Student: The target is a type II toxin-antitoxin system death-on-curing family toxin from unclassified Candidatus Dependentiae.

Target sequence: MTKSIKFLQAKEILEIHKNIIETYGGALGIRSNHLFLSAIAQPEFKIQNKYVHKNIYLMTAAYLFHLIKNHPFVDGNKRTSVASALLFLTINKTKINITEKQLTELSLKTATTKITKEKIAAILKK

Starting nanobody, numbered sequentially: QVQLQESGGGLVQAGGSLTLSCAVSGLTNSNNITGWFRQAPGKEREFVAAISWSTGKTYYTDSVKGRFTISRDNAKNTVFLQMNSLKPEDTAVYYCAASYFGITALVNKAKFYRYWGQGTQVTVSS

Structure prediction before any mutation:
Amino acid sequence: MTKSIKFLQAKEILEIHKNIIETYGGALGIRSNHLFLSAIAQPEFKIQNKYVHKNIYLMTAAYLFHLIKNHPFVDGNKRTSVASALLFLTINKTKINITEKQLTELSLKTATTKITKEKIAAILKK
Amino acid sequence: QVQLQESGGGLVQAGGSLTLSCAVSGLTNSNNITGWFRQAPGKEREFVAAISWSTGKTYYTDSVKGRFTISRDNAKNTVFLQMNSLKPEDTAVYYCAASYFGITALVNKAKFYRYWGQGTQVTVSS
Repeated sequence: MTKSIKFLQAKEILEIHKNIIETYGGALGIRSNHLFLSAIAQPEFKIQNKYVHKNIYLMTAAYLFHLIKNHPFVDGNKRTSVASALLFLTINKTKINITEKQLTELSLKTATTKITKEKIAAILKK
Repeated sequence: QVQLQESGGGLVQAGGSLTLSCAVSGLTNSNNITGWFRQAPGKEREFVAAISWSTGKTYYTDSVKGRFTISRDNAKNTVFLQMNSLKPEDTAVYYCAASYFGITALVNKAKFYRYWGQGTQVTVSS
């Protein structure tokens, strides 16, 4: 039997955002609640009862990509996205080979280029 | 294989001191965080203290600041928690925990820690 995937809840990501702002500074808060909810719904999104993001690395990439691109917070969008992606991998006990430096660089690339979720997932998997 | 082994728990009178040790094997010294959580009967596991192996930066929950000191010995791959001025409310099972990544904003989140020790009992009598 396939092990069920544990997805992040909105409250968990909001707690991460609060911790990010408390740690690194910036303005706390959501710019757009709709963009936030849209972004965090993507990793678990299904069409015809099948996950659109077909493996755990692609789901992780979806957290990173959509939180960065939707830019739902006033500040700390990249850092919140990175921390959310790491928490998702951790609670699903998934192999993590990428360094924190590499993940930070990947988040900047995600924010500033047209990199795809598939490419992000490949980098995360190595 | 990452393994964590706590030691140093016991019974102590209020106002007394105790030193906990956590031997960490199988984890690199780069970018990881090791910390202590505690759980009193009927309560949720709570963050106590953490230390970054790479930077030596320390983190404490408010209720232990000024009384507890976390430190590390890189040569022995061991983290210590010096507990002074102990109070009955410090009575709990203390768990050593480690995370692969050292993300400051997540140091106080038990879900972020992938590896856990078995726990050691600390009992503070009045």

Tutor: All structures and outcomes here are computed rather than measured, with each effect drawn from a comparison of predicted interfaces.

Student: What comes of changing the binder's Phe101 to Tyr and Lys111 to Arg, both in CDR3?

Tutor: The pair is expected to enhance affinity, so this becomes the parent, the design we build on. Tyr101 still packs against target Leu86 and adds hydrogen bonds to the backbone of target Thr94 and Ile96. Arg111 keeps the salt bridge to target Glu12 and also reaches target Ile91. Either change could be responsible.

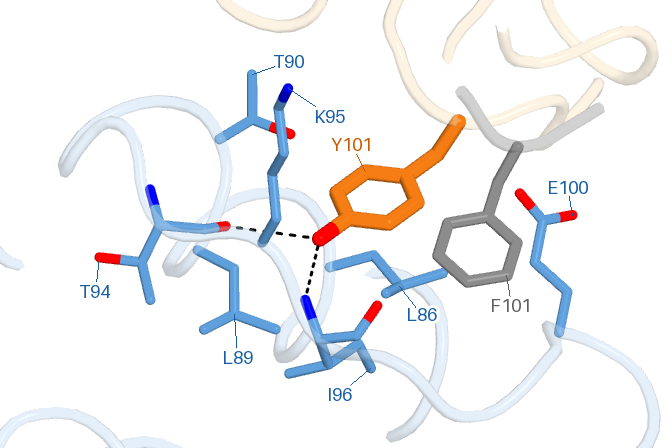
Phe101 to Tyr, old side chain gray and new orange, with target residues including Leu86, Thr94 and Ile96 in blue. In every panel, a dashed line is a polar contact in that particular model; the discussion ignores those that don't recur across predictions.

Student: What about Tyr101 to Leu, Leu106 to Phe, Phe112 to Tyr and Arg114 to Lys?

Tutor: That is far inferior by the score. Leucine cannot make Tyr101's hydroxyl bonds, and phenylalanine may crowd the spot where Leu106 meets target Ile16 and Ala83. The variant cannot be placed reliably, so these are guesses.

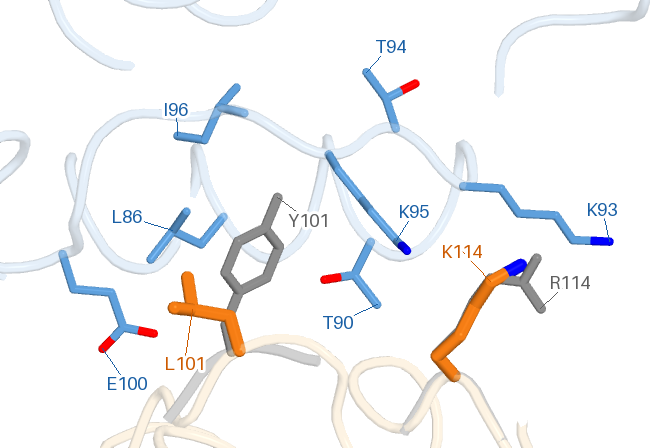
Tyr101 to Leu and Arg114 to Lys, overlaid on the parent's pose near target Leu86, Lys93 and Ile96.

Student: And Tyr101 to Lys, Gly102 to Tyr, Leu106 to Ile and Phe112 to Leu?

Tutor: They are predicted to be strongly deleterious, again without a trustworthy binding geometry. In the parent, Tyr101 lies against hydrophobic side chains and Gly102's backbone bonds to target Glu100. Charge and bulk may fit poorly there.

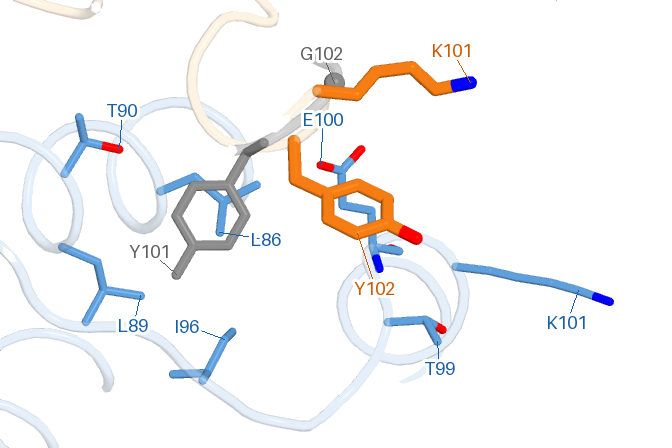
Tyr101 to Lys and Gly102 to Tyr, overlaid on the parent's pose near target Leu86, Ile96 and Glu100.

Student: How do Tyr100 to Phe, Tyr101 to Leu, Ala105 to Phe and Asn108 to Asp fare?

Tutor: This is expected to be a much weaker binder. Its placement is uncertain, but it removes the ring at 101 and alters both Ala105 and Asn108, which hydrogen-bond to target Asn19 in the parent.

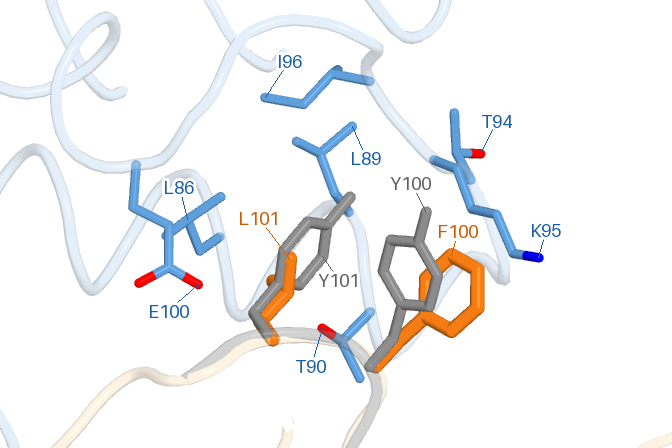
Tyr101 to Leu and Tyr100 to Phe, overlaid on the parent's pose near target Leu86, Lys95 and Ile96.

Student: What about Tyr100 to Asp with Lys109 to Asn?

Tutor: The pair is computed to be favorable and is carried forward. Asp100 adds a salt bridge to target Lys95, where tyrosine only packed. Position 109 trades a salt bridge with target Glu15 for a hydrogen bond to target Glu12. The gains apparently outweigh Tyr101 losing its bonds to the target backbone.

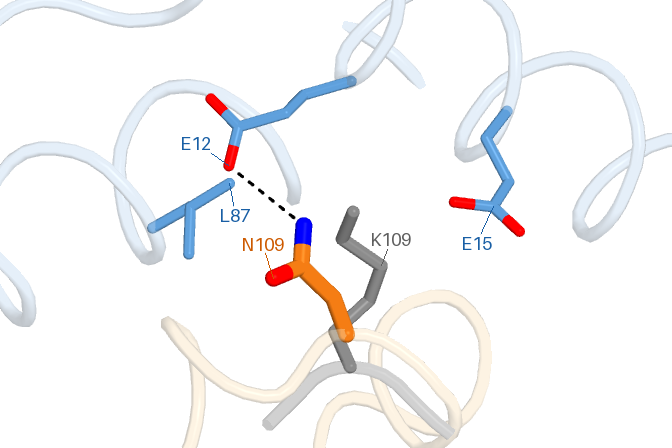
Lys109 to Asn beside target Glu12, Glu15 and Leu87.

Student: And Ile103 to Tyr alone?

Tutor: It is expected to be a stronger binder and becomes the parent. The pose shifts, and the side chain keeps target Leu86 and Glu100 while exchanging Ala83 for Val82. A broad ring may cover this largely hydrophobic patch better. Tyr101 regains its bond to target Thr94, though Asp100 loses its salt bridge.

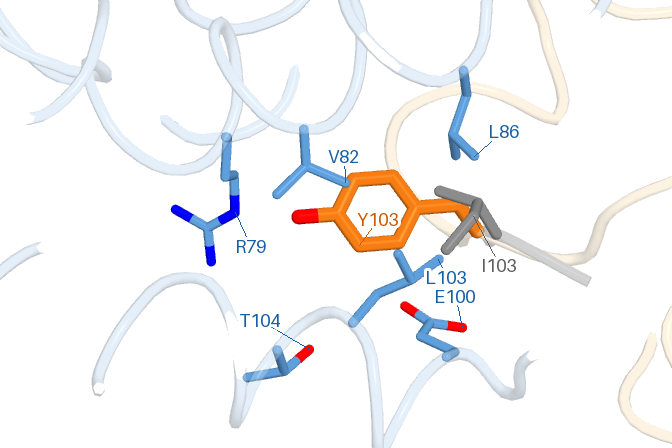
Ile103 to Tyr near target Val82, Leu86 and Glu100, with the old binder overlaid on the new pose.

Student: What follows from Tyr101 to Asn and Ala105 to Arg?

Tutor: They are expected to reduce affinity sharply. In a shifted pose, Asn101 loses tyrosine's packing against target Leu86, Leu89 and Ile96. Arg105 gains a salt bridge to target Glu100 but sits near target Arg79, which may repel it.

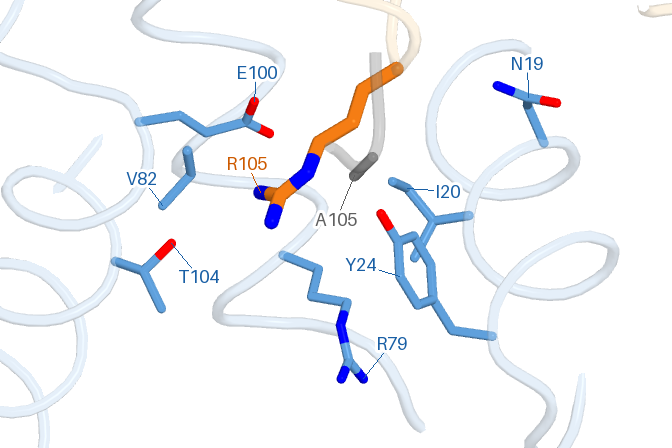
Ala105 to Arg among target Ile20, Arg79 and Glu100.

Student: And Tyr101 to Ser with Arg111 to Asn?

Tutor: This round is computed to be very unfavorable. Serine, probably too short, makes no lasting contact. Asn111 hydrogen-bonds to target Glu12 but lacks the charge for arginine's salt bridges to target Glu12 and Glu15.

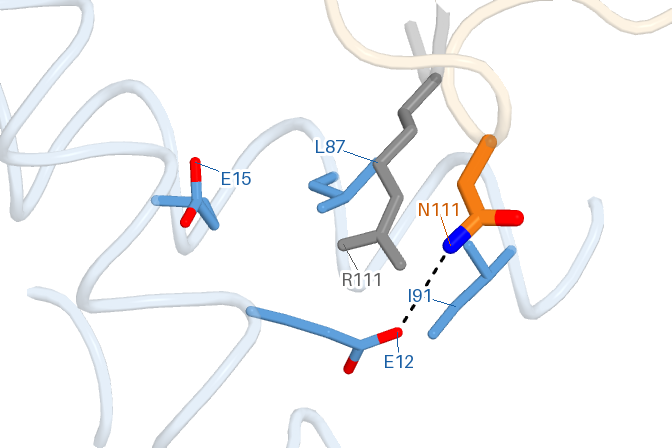
Arg111 to Asn near target Glu12, Glu15 and Ile91.

Student: What about Tyr103 to Pro and Thr104 to Ser?

Tutor: The result is inferior by the score. The pose moves, and proline keeps only target Leu86 among tyrosine's partners. Ser104 loses threonine's hydrogen bonds to target Glu100. Both losses may matter.

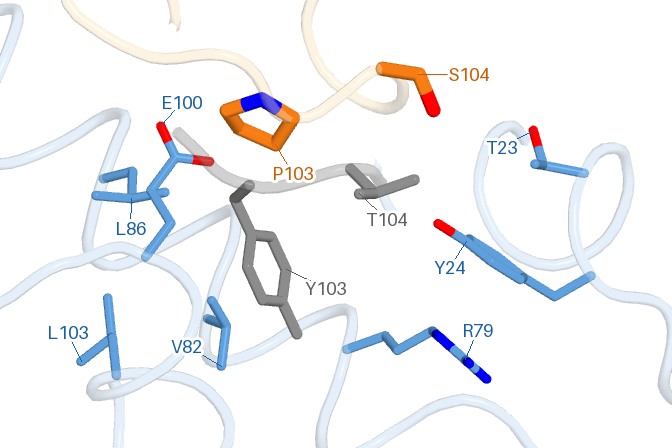
Tyr103 to Pro and Thr104 to Ser near target Thr23, Val82, Leu86 and Glu100.

Student: Suppose we combine Thr28 to Ser in CDR1 with Gly102 to Ala, Tyr103 to Phe and Arg114 to Tyr?

Tutor: That is predicted to be highly deleterious. Phe103 preserves the ring's packing, but hydrogen bonds vanish from binder 28 to target Lys95, and from binder 114 and 101 to the target backbone. No single change can be blamed.

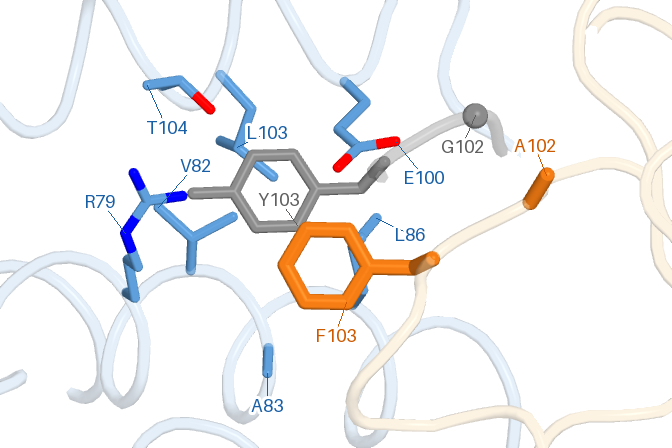
Tyr103 to Phe and Gly102 to Ala near target Val82, Ala83, Leu86 and Glu100.

Student: And Lys57 to Ser in CDR2, with Ser99 to Asn, Ala105 to Pro and Val107 to Ala?

Tutor: The set is predicted to be beneficial, and all four join the parent. Like alanine, Pro105 rests against target Tyr24, but it adds target Ile20, and its backbone bond moves to target Asn19. Proline may also stiffen the loop. Tyr101 now bonds to the backbone of target Ile98 and Glu100 instead of Thr94. The other changed residues make little or no contact, though they could help indirectly.

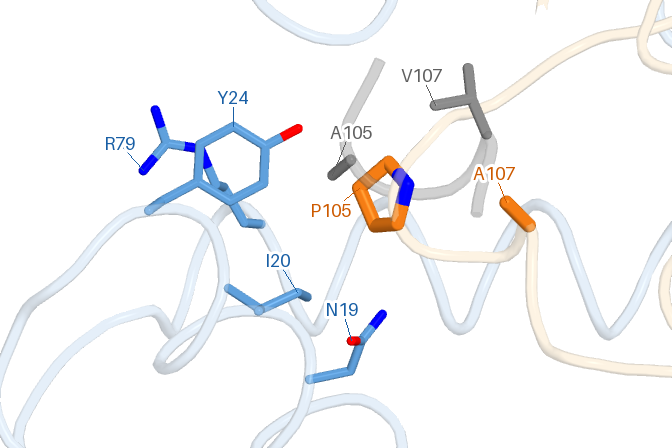
Ala105 to Pro and Val107 to Ala, with target Asn19, Ile20 and Tyr24.

Student: What does Leu106 to Ile do?

Tutor: It is expected to reduce affinity. Leucine nestles among target Ile16, Ala83 and Leu87, whereas isoleucine only grazes Ala83. The two are equal in size, so branching nearer the backbone probably spoils the fit.

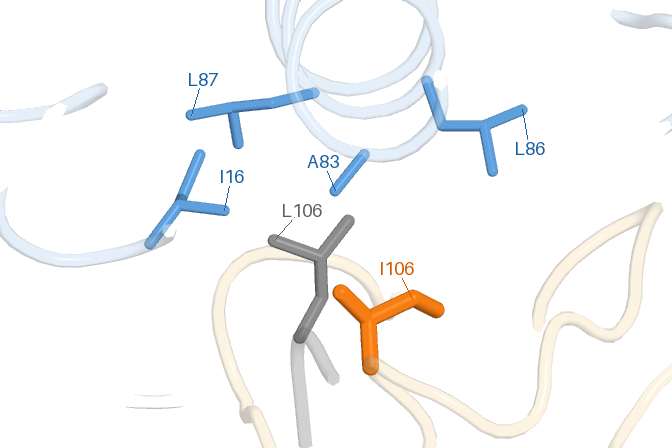
Leu106 to Ile among target Ile16, Ala83 and Leu87.

Student: And Thr55 to Asp, in CDR2?

Tutor: The change is predicted to be neutral and is not kept. Neither residue engages the target consistently, which probably explains it.

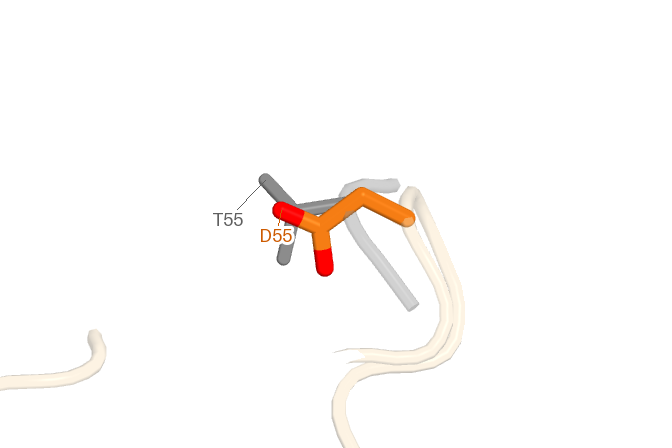
Thr55 to Asp, with no target residue near enough to draw.

Student: How about Tyr103 to Trp with Pro105 to Ser?

Tutor: A much weaker binder is expected. Tryptophan exchanges target Ala83 for target Leu103, and serine loses proline's packing against target Tyr24. These modest differences hardly explain so large a drop; extra bulk or a looser loop might contribute.

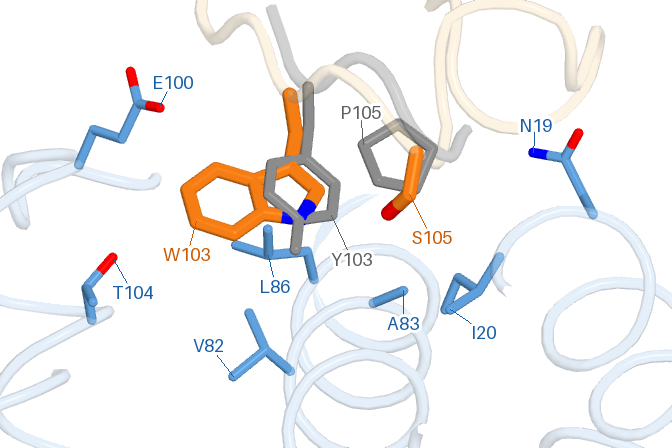
Tyr103 to Trp and Pro105 to Ser near target Asn19, Ile20, Val82 and Leu86.

Student: And Arg114 to Ala?

Tutor: It is about level by the score, so the parent keeps arginine. Alanine gives up a bond to the backbone of target Thr94 and most contact with target Thr90. New contacts, from binder Asn99 to target Thr90 and binder Phe112 to target Leu86, may compensate.

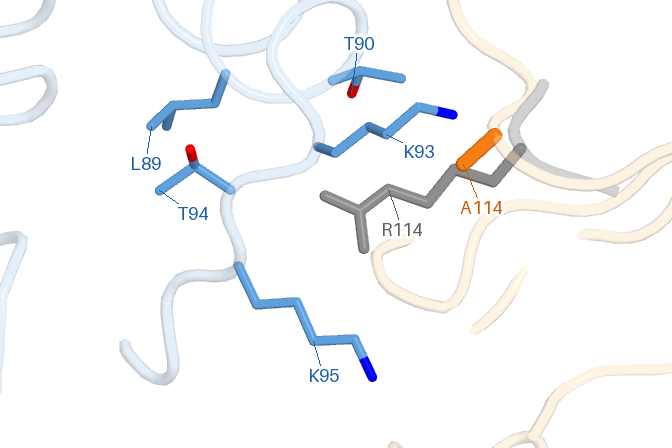
Arg114 to Ala near target Thr90, Lys93 and Thr94.

Student: What about Tyr101 to Lys and Thr104 to Ser?

Tutor: Together they are computed to be unfavorable. Lysine merely brushes target Ile96, losing tyrosine's packing and its bonds to the target backbone. Binder Thr104 has little contact to lose, so position 101 is the likelier cause.

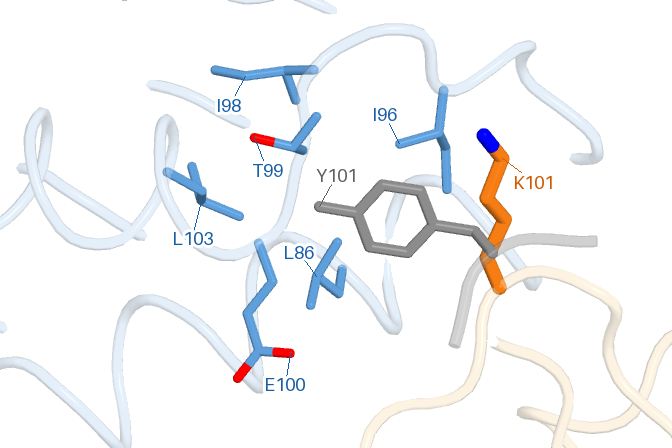
Tyr101 to Lys near target Leu86, Ile96, Ile98 and Glu100.

Student: And Tyr103 to Asn, Asn108 to Arg, Asn109 to Arg and Phe112 to His?

Tutor: By the score, that is far inferior. Asn103 leaves the patch that tyrosine covers, and His112 keeps target Leu87 but loses target Thr90. A salt bridge from Arg109 to target Glu15 apparently cannot make up for the lost packing.

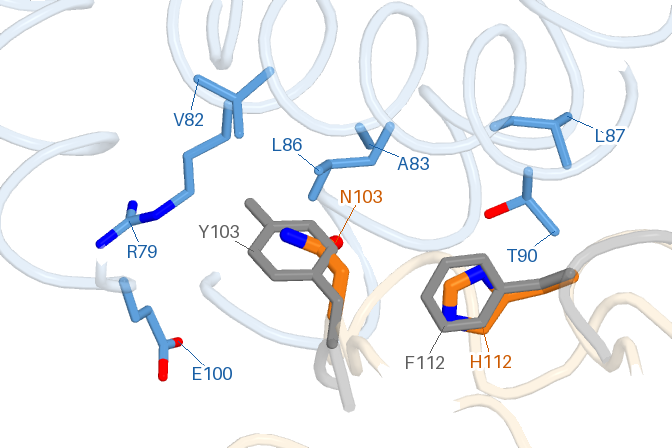
Tyr103 to Asn and Phe112 to His near target Val82, Leu86, Leu87 and Thr90.

Student: What happens with Tyr103 to Leu?

Tutor: It is predicted to be deleterious. Leucine holds on to target Ala83 and Leu86 but misses Val82 and Glu100, suggesting that this site rewards reach as well as hydrophobicity.

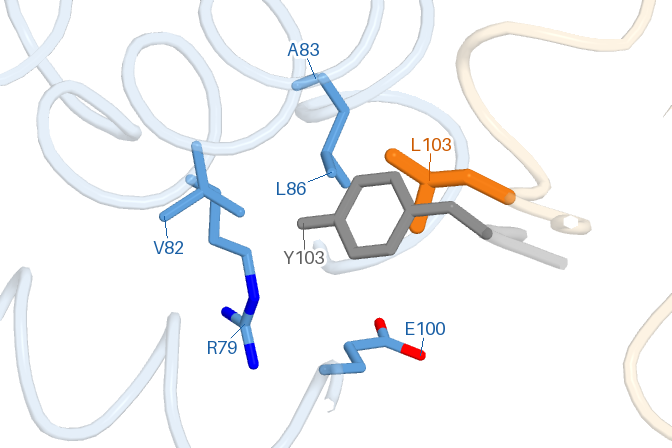
Tyr103 to Leu among target Val82, Ala83, Leu86 and Glu100.

Student: Which design comes out best overall?

Tutor: The one from round eleven, far superior to the start by the score. It carries Lys57 to Ser, Ser99 to Asn, Tyr100 to Asp, Phe101 to Tyr, Ile103 to Tyr, Ala105 to Pro, Val107 to Ala, Lys109 to Asn and Lys111 to Arg, and its interface is confidently predicted.

Its sequence: QVQLQESGGGLVQAGGSLTLSCAVSGLTNSNNITGWFRQAPGKEREFVAAISWSTGSTYYTDSVKGRFTISRDNAKNTVFLQMNSLKPEDTAVYYCAANDYGYTPLANNARFYRYWGQGTQVTVSS

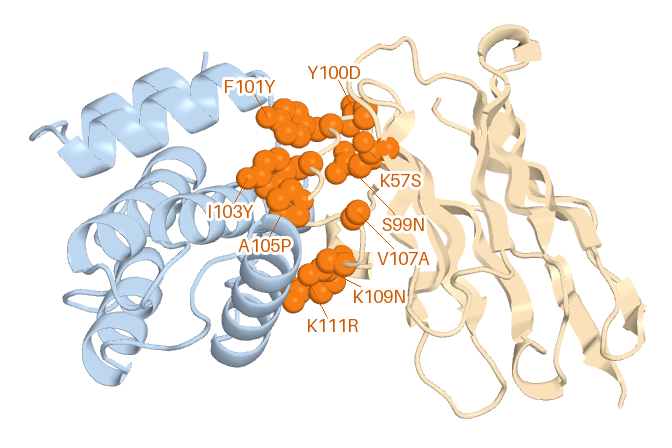
The final complex, target pale blue and binder pale orange, with side chains that differ from the start as orange spheres.

Student: So what does this target want from a binder?

Tutor: The predictions favor a CDR3 that covers the hydrophobic surface of the target's helices and makes polar contacts around it. Tyrosine at 101 combines packing against target Leu86 and Ile96 with bonds to the target backbone. Tyrosine at 103 spans target Val82, Ala83, Leu86 and Glu100, while leucine at 106 fits among target Ile16, Ala83 and Leu87. The choices at 103 and 106 have the cleanest support, because single changes test them.

With less certainty, the predictions favor Pro105 against target Ile20 and Tyr24, Phe112 against target Leu87 and Thr90, and polar Asn109 and positive Arg111 facing target Glu12. Binder positions 55 and 114 each tolerate a substitution. The predictions argue against isoleucine at 106 and against giving up either tyrosine: every variant that does so is inferior by the score, even with another aromatic at 103, although most carry other changes too.